The target is HigB, a bacterial endoribonuclease toxin, and the binder is a nanobody, numbered sequentially along its chain rather than by an antibody scheme. Every structure and outcome here is a prediction, with no binding measurement behind it.

Target sequence: MAAAGGAQSPVNIAIRIAFMYTIRMIKSFRHKGLERFFLTGSKAGITAAHAEKLQIRLTALHAATGPGDMNAAAWKLHPLTGQTPKKQDVEGHWSIWVTGNWRLTFFFEGTDAVLVDYQDYH

Starting design: QVQLVESGGGLVQAGGSLRLSCAASGFTSSPPFSAWYRQAPGKEREWVAAIFNRTGSTKYADSVKGRFTISRDNAKNTVYLQMNSLKPEDTAVYYCYVVSSSDYWGQGTQVTVSA

Modelled complex:
Amino acid sequence: MAAAGGAQSPVNIAIRIAFMYTIRMIKSFRHKGLERFFLTGSKAGITAAHAEKLQIRLTALHAATGPGDMNAAAWKLHPLTGQTPKKQDVEGHWSIWVTGNWRLTFFFEGTDAVLVDYQDYH
Amino acid sequence: QVQLVESGGGLVQAGGSLRLSCAASGFTSSPPFSAWYRQAPGKEREWVAAIFNRTGSTKYADSVKGRFTISRDNAKNTVYLQMNSLKPEDTAVYYCYVVSSSDYWGQGTQVTVSA
Repeated sequence: MAAAGGAQSPVNIAIRIAFMYTIRMIKSFRHKGLERFFLTGSKAGITAAHAEKLQIRLTALHAATGPGDMNAAAWKLHPLTGQTPKKQDVEGHWSIWVTGNWRLTFFFEGTDAVLVDYQDYH
Repeated sequence: QVQLVESGGGLVQAGGSLRLSCAASGFTSSPPFSAWYRQAPGKEREWVAAIFNRTGSTKYADSVKGRFTISRDNAKNTVYLQMNSLKPEDTAVYYCYVVSSSDYWGQGTQVTVSA
């Protein structure tokens, strides 16, 4: 992050805007408890025992520029097809393993992760 | 086979600086993602900083923004945490995390910041 100092100069404003619009980030969640956890740290809407693993994976997803950045072998990245139990079309979505049967899923619109969800695939 | 060796912890006065290192060995390729965590006595382990190795993109916890810098030397397969303007509340065991074929954690290095 290059921004510094007191009053914002045109260069600092441009750097901040470019950072916001070119920095890869999570833009939306399907899972409200997970969204609350990511934004605030609250574990009330997730399984608290999964919080550390979820924070690690969400931090990586927030910095990722595409699904290939999530391709750590331990995370078992793979594409999804068809529909979820929620009747969402997941063609082109991706899944990574968290623990047990739990999966973190997402879609990339360009460099931004969207529709992030967390499901027990039991 | 895979090892993470943390170093650079110690005792420092408030306002001081430390640089932590996490040297990784036994990996066949650069890990895509690395992070630092810390755990103060009686508290849960908390995330501090992360770096995405391919792009160099970084993220920081609000409590350390502007004071800590995570970086990586790909030639040495080493992740660093430069800690400036240290405060007593930064006192903790600091853990390196790296992911590749598995989740890997270092053994931790103690940082103690005296008033």

The starting design lies against a largely helical face of the target. Its framework residues Y37, W47 and W105, with Y97 of CDR3, cover the target's E52, Q55, I56 and T59, while binder E44 and R45 form salt bridges with target K43 and E52. In CDR1, P32 rests on the target's A72 and F33 on its A60 and W75. CDR2 reaches the target from A60 to D69 through F52, R54 and K59. In CDR3, V99 sits against target A72 and W75, S100 pairs backbone to backbone with target A73 and A74, and D103 forms a salt bridge with target R57.

All substitutions are in the binder, and each candidate is built from the running best, initially this design.

## Candidate 1

Problem: Following R54→Y and S102→G, how does predicted binding compare with the running best?

Solution: It is worse, so both are dropped. In CDR2, R54 hydrogen-bonds to target T65 and forms a salt bridge with D69, whereas the uncharged tyrosine only grazes D69. Binder position 102 in CDR3 skims target A74 either way. The lost polar contacts may contribute, though the substitutions are not tested separately.

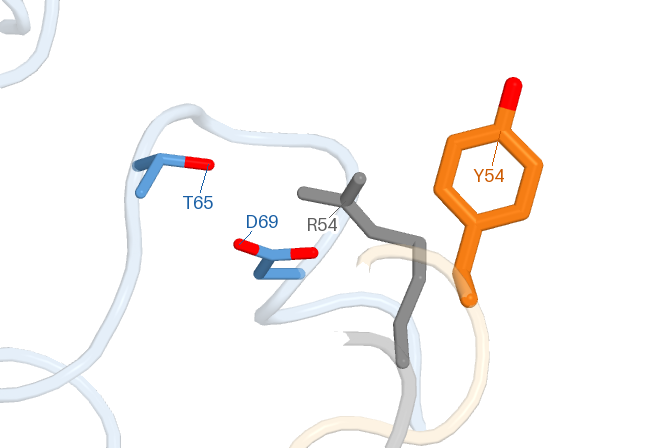
R54→Y near target T65 and D69, with the old side chain gray, the new one orange and target residues blue. These views use one predicted model apiece and draw its polar contacts as dashes; the discussion ignores those that don't recur across predictions.

## Candidate 2

Problem: Would F33→L with F52→V hurt the binder's modelled grip?

Solution: Yes, it is predicted to weaken, and neither is kept. Binder L33 retains target A60 but loses W75. Binder V52 holds only target A63, where the ring also covered A60 and D69. Thinner packing is a plausible cause, but either position could be responsible.

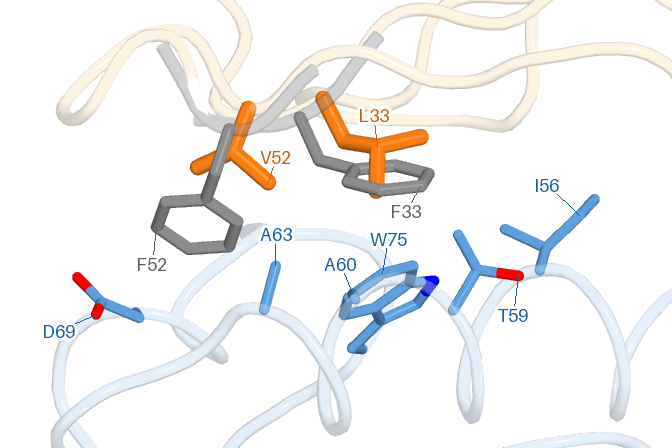
F52→V and F33→L with target I56, T59, A60, A63, D69 and W75.

## Candidate 3

Problem: Do S101→Y and D103→S sacrifice predicted binding strength?

Solution: Yes, some is lost, and the running best stands. Binder S103 lies against target I56 but lacks the charge that paired D103 with target R57. The binder's Y101 hardly reaches the target. The whole nanobody adopts a different pose, so no single contact explains the result.

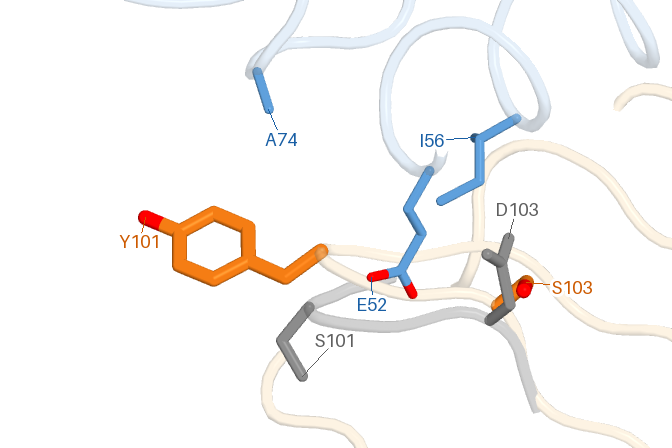
D103→S and S101→Y near target E52, I56 and A74, with the old binder laid onto the new pose.

## Candidate 4

Problem: With V99→F, how does the binder compare in computed binding?

Solution: It binds far worse in the prediction, so valine stays. Binder V99 nestles against target A72 and W75, but with phenylalanine no reliable placement emerges. The ring is probably too large for this spot beside the backbone pairing.

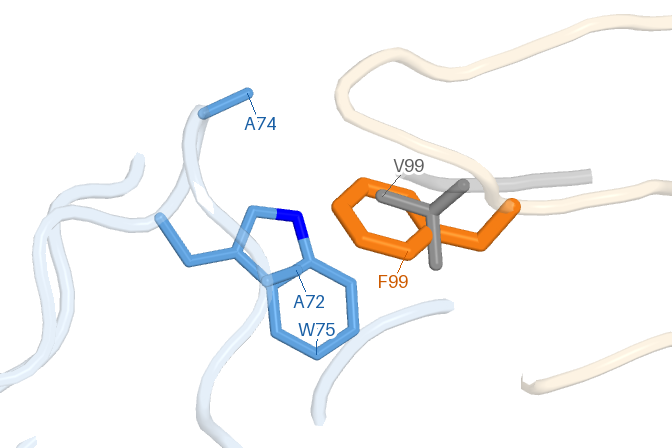
V99→F beside target A72, A74 and W75.

## Candidate 5

Problem: Are F52→S and S101→D expected to hurt the binder's grip?

Solution: No, they are predicted to improve it, and both enter the running best. Binder S52 trades the ring's packing on target A60, A63 and D69 for a hydrogen bond to D69. Binder S57 and K59 gain hydrogen bonds to the target backbone at A63 and H62, suggesting that a small polar residue lets CDR2 settle closer. Binder D101, like the serine, only brushes target A73 and A74, though its contribution cannot be excluded. The gain comes despite losing the bridge from binder D103 to target R57 and the contact of binder F33 with target W75.

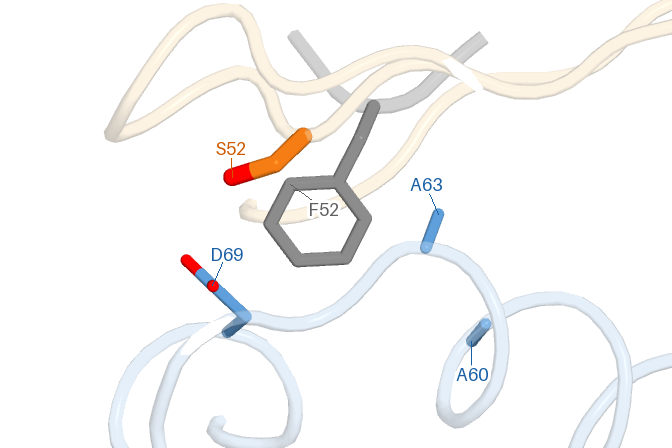
F52→S with target A60, A63 and D69.

## Candidate 6

Problem: Does P32→L give up computed binding strength?

Solution: Yes, the predicted loss is large, and proline is retained. Both residues contact target D69, N71 and A72, but with leucine the pose shifts. Binder S57 and K59 lose hydrogen bonds to the target backbone at A63 and R24. Proline's compact, rigid ring may hold CDR1 in a shape that suits the rest of the interface.

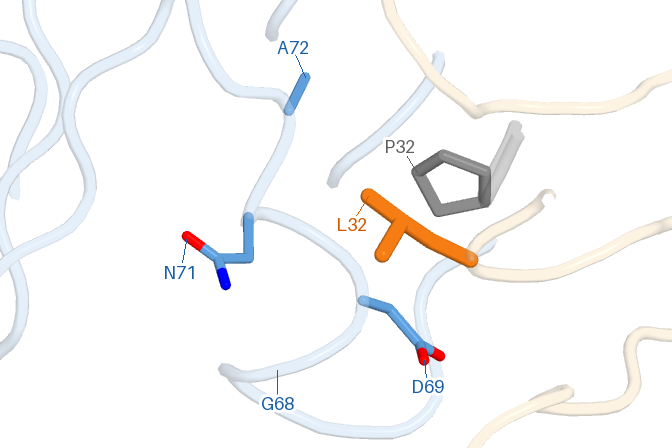
P32→L beside target G68, D69, N71 and A72.

## Candidate 7

Problem: After S52→F and R54→Y, how does predicted binding compare with the running best?

Solution: It is worse, and both are discarded. The restored binder F52 covers target A60, A63, A64 and D69 but cannot make serine's hydrogen bond. Binder Y54 has no lasting contact, where arginine met target G68 and paired with D69. Both changes remove a polar partner from that aspartate, which extra packing apparently fails to offset.

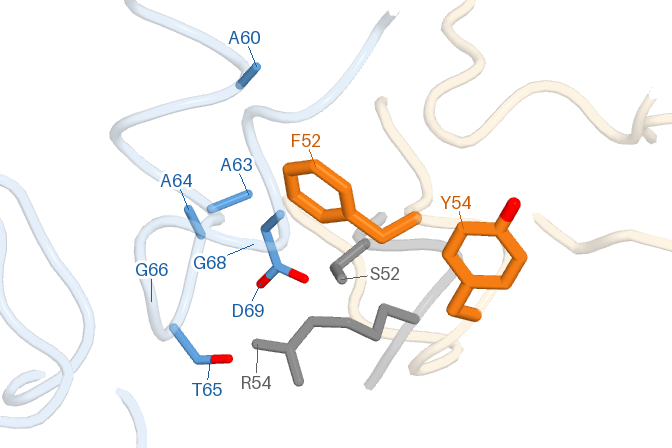
S52→F and R54→Y with target A60, A63, A64, T65 and D69.

## Candidate 8

Problem: Would the T55→S variant weaken the modelled grip?

Solution: No, it is predicted to strengthen it, and it becomes the running best. Binder T55 only skirts target T65 and D69, while S55 hydrogen-bonds to D69. Binder S52 moves its hydrogen bond to the backbone of target A63 and now rests against D69. Removing threonine's methyl group probably lets the hydroxyl approach the carboxylate.

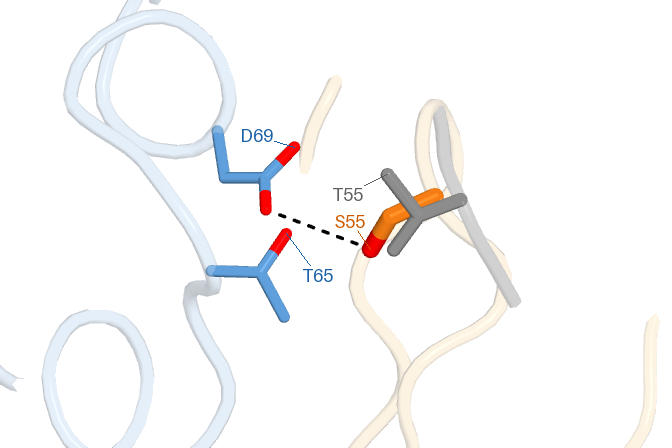
T55→S near target T65 and D69.

## Candidate 9

Problem: Do N53→L and S102→G cost predicted binding strength?

Solution: No, computed strength improves, and both are carried forward. Binder position 53 in CDR2 has no persistent target contact before or after, and position 102 still just skims target A74. Binder R54 even loses its salt bridge to target D69. The contacts do not explain this gain.

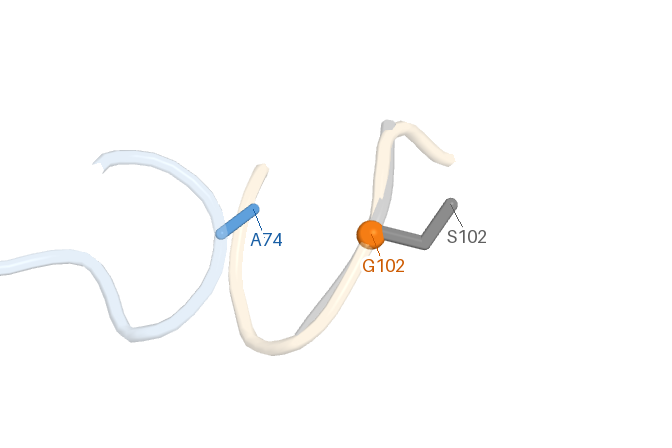
S102→G beside target A74.

## Candidate 10

Problem: Following K59→R and S100→G, how does computed binding compare?

Solution: It is predicted to be comparable, so the running best is unchanged. Binder R59 keeps lysine's hydrogen bond to the target's R24 backbone and adds one to the H62 backbone, but brings its positive charge near R24, perhaps cancelling the benefit. Binder G100 still pairs with target A73 and A74, since backbone hydrogen bonds need no side chain.

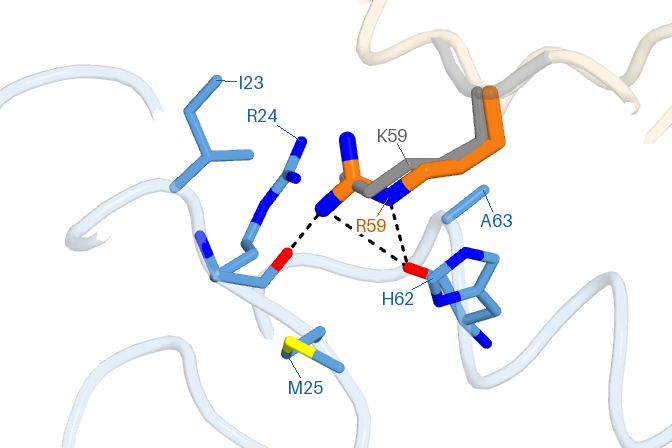
K59→R with target R24, H62 and A63.

## Candidate 11

Problem: Would S29→L with V99→A hurt the predicted grip?

Solution: Yes, modelled binding is much weaker, and neither is kept. Binder position 29 in CDR1 has no stable target contact in either form. Binder A99 still meets target W75 but loses A72. Together with the phenylalanine result, this suggests a site sized for valine, although L29 may share the blame.

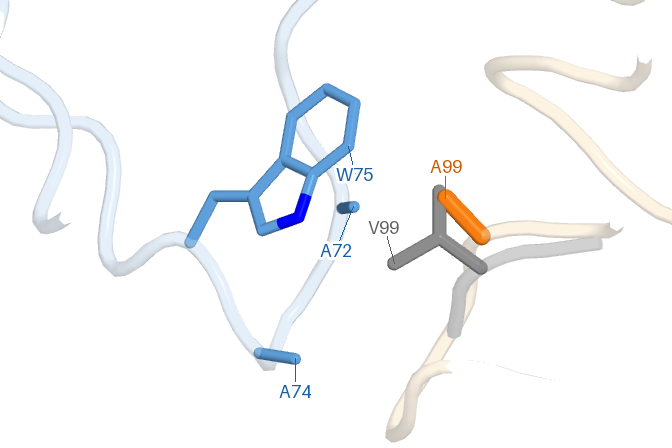
V99→A beside target A72, A74 and W75.

## Candidate 12

Problem: Do F33→M and S52→T sacrifice modelled binding strength?

Solution: Yes, predicted strength falls, and both are dropped. Binder F33 now spans target T59 and A60, while methionine reaches only A60. Binder T52 lies against target A63 and D69 without serine's hydrogen bond to the A63 backbone. Either the missing ring or the added methyl could spoil the fit.

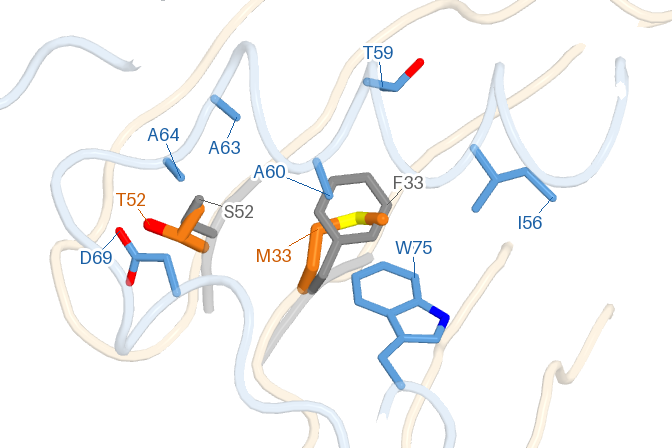
S52→T and F33→M with target T59, A60, A63 and D69.

## Candidate 13

Problem: With S52→R and K59→Y, how does predicted binding compare with the running best?

Solution: It is far worse, so both are set aside. Binder R52 touches target D69 without forming a salt bridge and loses the hydrogen bond to A63. Binder Y59 bonds to the target's A63 backbone but gives up R24 and H62. Binder S55 also loses its bond to target D69, so the bulkier residues seem to disrupt the polar network of CDR2.

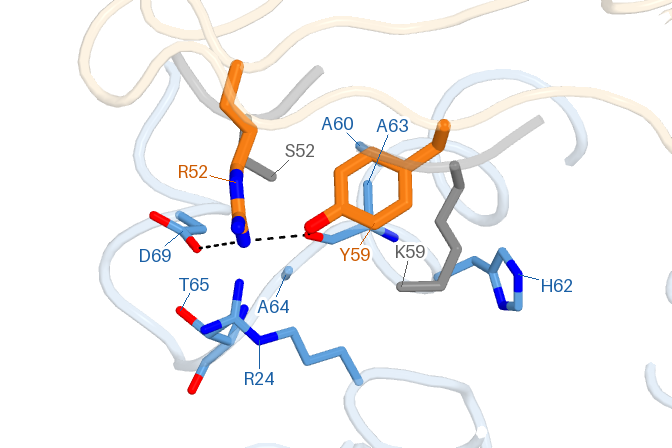
S52→R and K59→Y with target R24, H62, A63 and D69.

## Candidate 14

Problem: Is F33→R expected to hurt the binder's grip?

Solution: Yes, it is predicted to weaken it greatly, and phenylalanine stays. The ring lies on the target helix at T59 and A60, whereas the arginine variant finds no dependable pose. A long, charged side chain probably suits this largely nonpolar patch poorly.

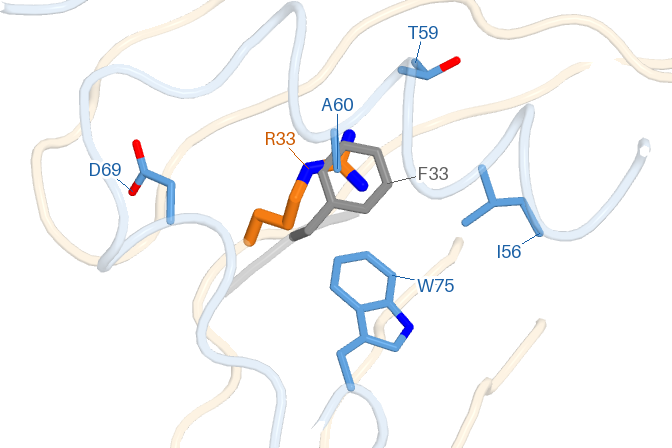
F33→R near target I56, T59, A60, D69 and W75.

## Candidate 15

Problem: Do K59→R and Y97→Q give up predicted binding strength?

Solution: Yes, computed strength drops, and the running best stands. Binder R59 hydrogen-bonds to the target backbone at H62 instead of R24. Binder Q97 still contacts target I56, but with a smaller, more polar surface. New contacts from binder D103 do not rescue the design. Since K59→R appeared in a comparable candidate, losing the aromatic ring is the likelier cause.

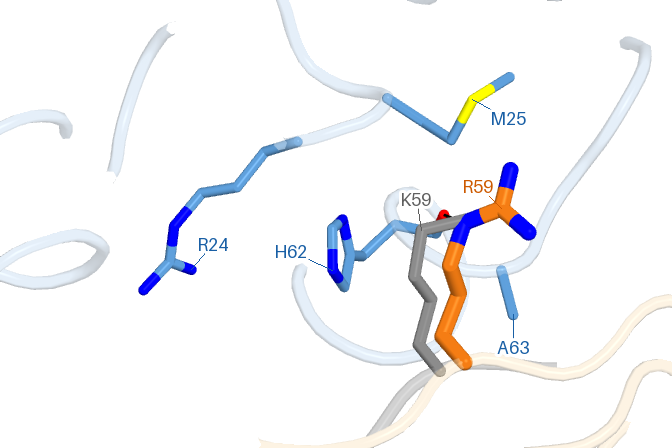
K59→R with target R24, M25, H62 and A63.

## Candidate 16

Problem: Following A50→D and S55→T, how does modelled binding compare?

Solution: It is predicted to be far worse, and neither is kept. No convincing pose is found. Binder A50 in CDR2 sits just off target T59 and A63, where aspartate would probably bury an unpaired charge. Restoring binder T55 also reverses a favorable substitution, though earlier designs docked with it.

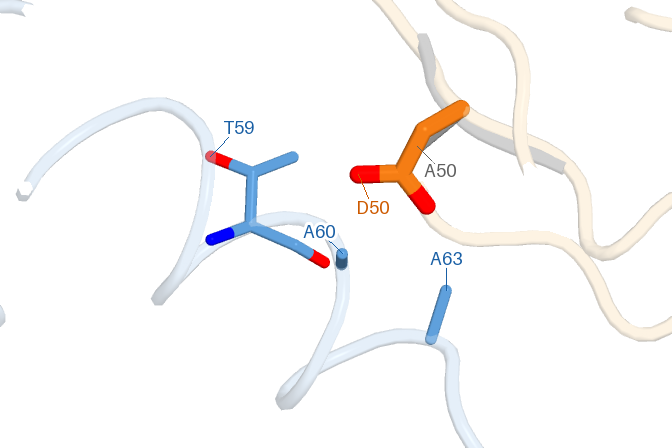
A50→D near target T59, A60 and A63, with the variant laid onto the earlier design's pose.

## Candidate 17

Problem: Would A50→Q with S55→T weaken the predicted grip?

Solution: Yes, the computed loss is large, and both are discarded. Binder Q50 presses on target A63, and binder T55 loses the hydrogen bond to target D69. Binder F33 moves from target T59 to W75, and binder Y37 lets go of target Q55. Extra bulk at position 50 may displace its neighbors, but its effect is not isolated.

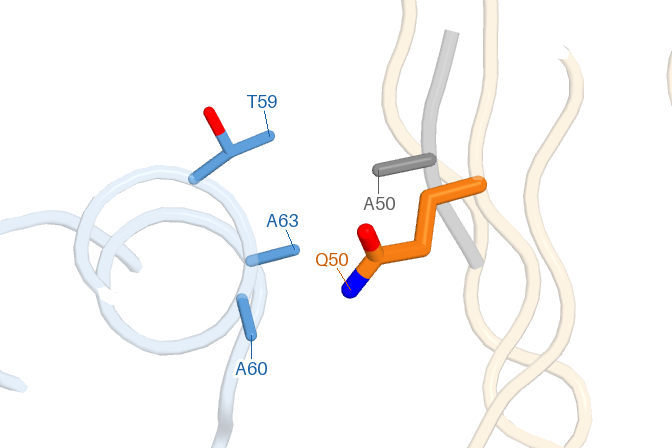
A50→Q with target T59, A60 and A63.

## Candidate 18

Problem: Do F33→V and S55→L sacrifice computed binding strength?

Solution: Yes, predicted strength falls sharply, and neither is adopted. The pose shifts, with binder V33 meeting target I56, A60 and W75 but leaving T59. Binder L55 has no hydroxyl to offer target D69, and binder Y37 loses target Q55. The new nonpolar contacts apparently cannot replace the previous fit.

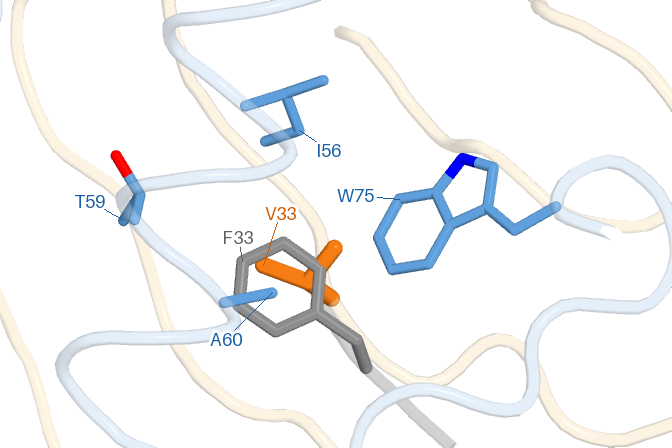
F33→V with target I56, T59, A60 and W75.

## The resulting design

Candidate 9 is the best overall, carrying F52→S, N53→L, T55→S, S101→D and S102→G. It is predicted to bind far better than the starting design, with a confidently modelled interface.

Final design: QVQLVESGGGLVQAGGSLRLSCAASGFTSSPPFSAWYRQAPGKEREWVAAISLRSGSTKYADSVKGRFTISRDNAKNTVYLQMNSLKPEDTAVYYCYVVSDGDYWGQGTQVTVSA

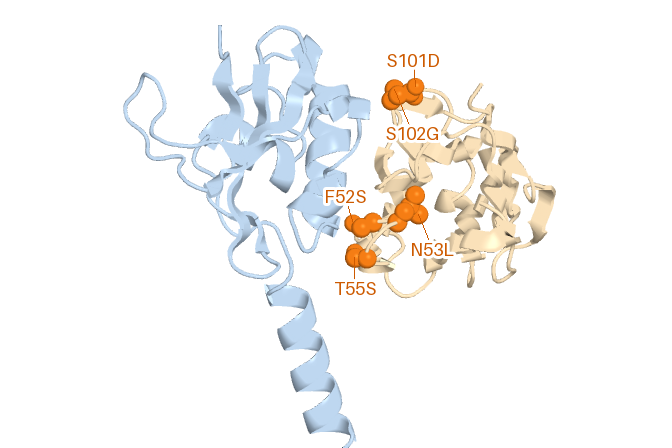
The final complex, with the target pale blue, the binder pale orange and side chains that differ from the start as orange spheres.

## What this target wants

The predictions favor aromatic cover on the target helix: binder F33 on T59 and A60, W47 on T59, Y97 and W105 on I56, and Y37 hydrogen-bonded to Q55. Around target N71 to W75, they favor compact side chains, namely binder P32 and V99, alongside backbone pairing from binder position 100. Binder E44 supplies a salt bridge to target K43.

Near target A63 and D69, the predictions favor small hydroxyl groups. Binder S52 and S57 bond to the A63 backbone and binder S55 to D69, with T55→S the only improvement shown in isolation. Binder K59 reaches the target's R24 backbone, and arginine there appears tolerable.

The clearest things to avoid are leucine at binder position 32, arginine at 33 and phenylalanine at 99. Paired substitutions also argue, less directly, against replacing the rings at 33 and 97, shrinking 99, enlarging 50, 52 or 55, and placing tyrosine at 54.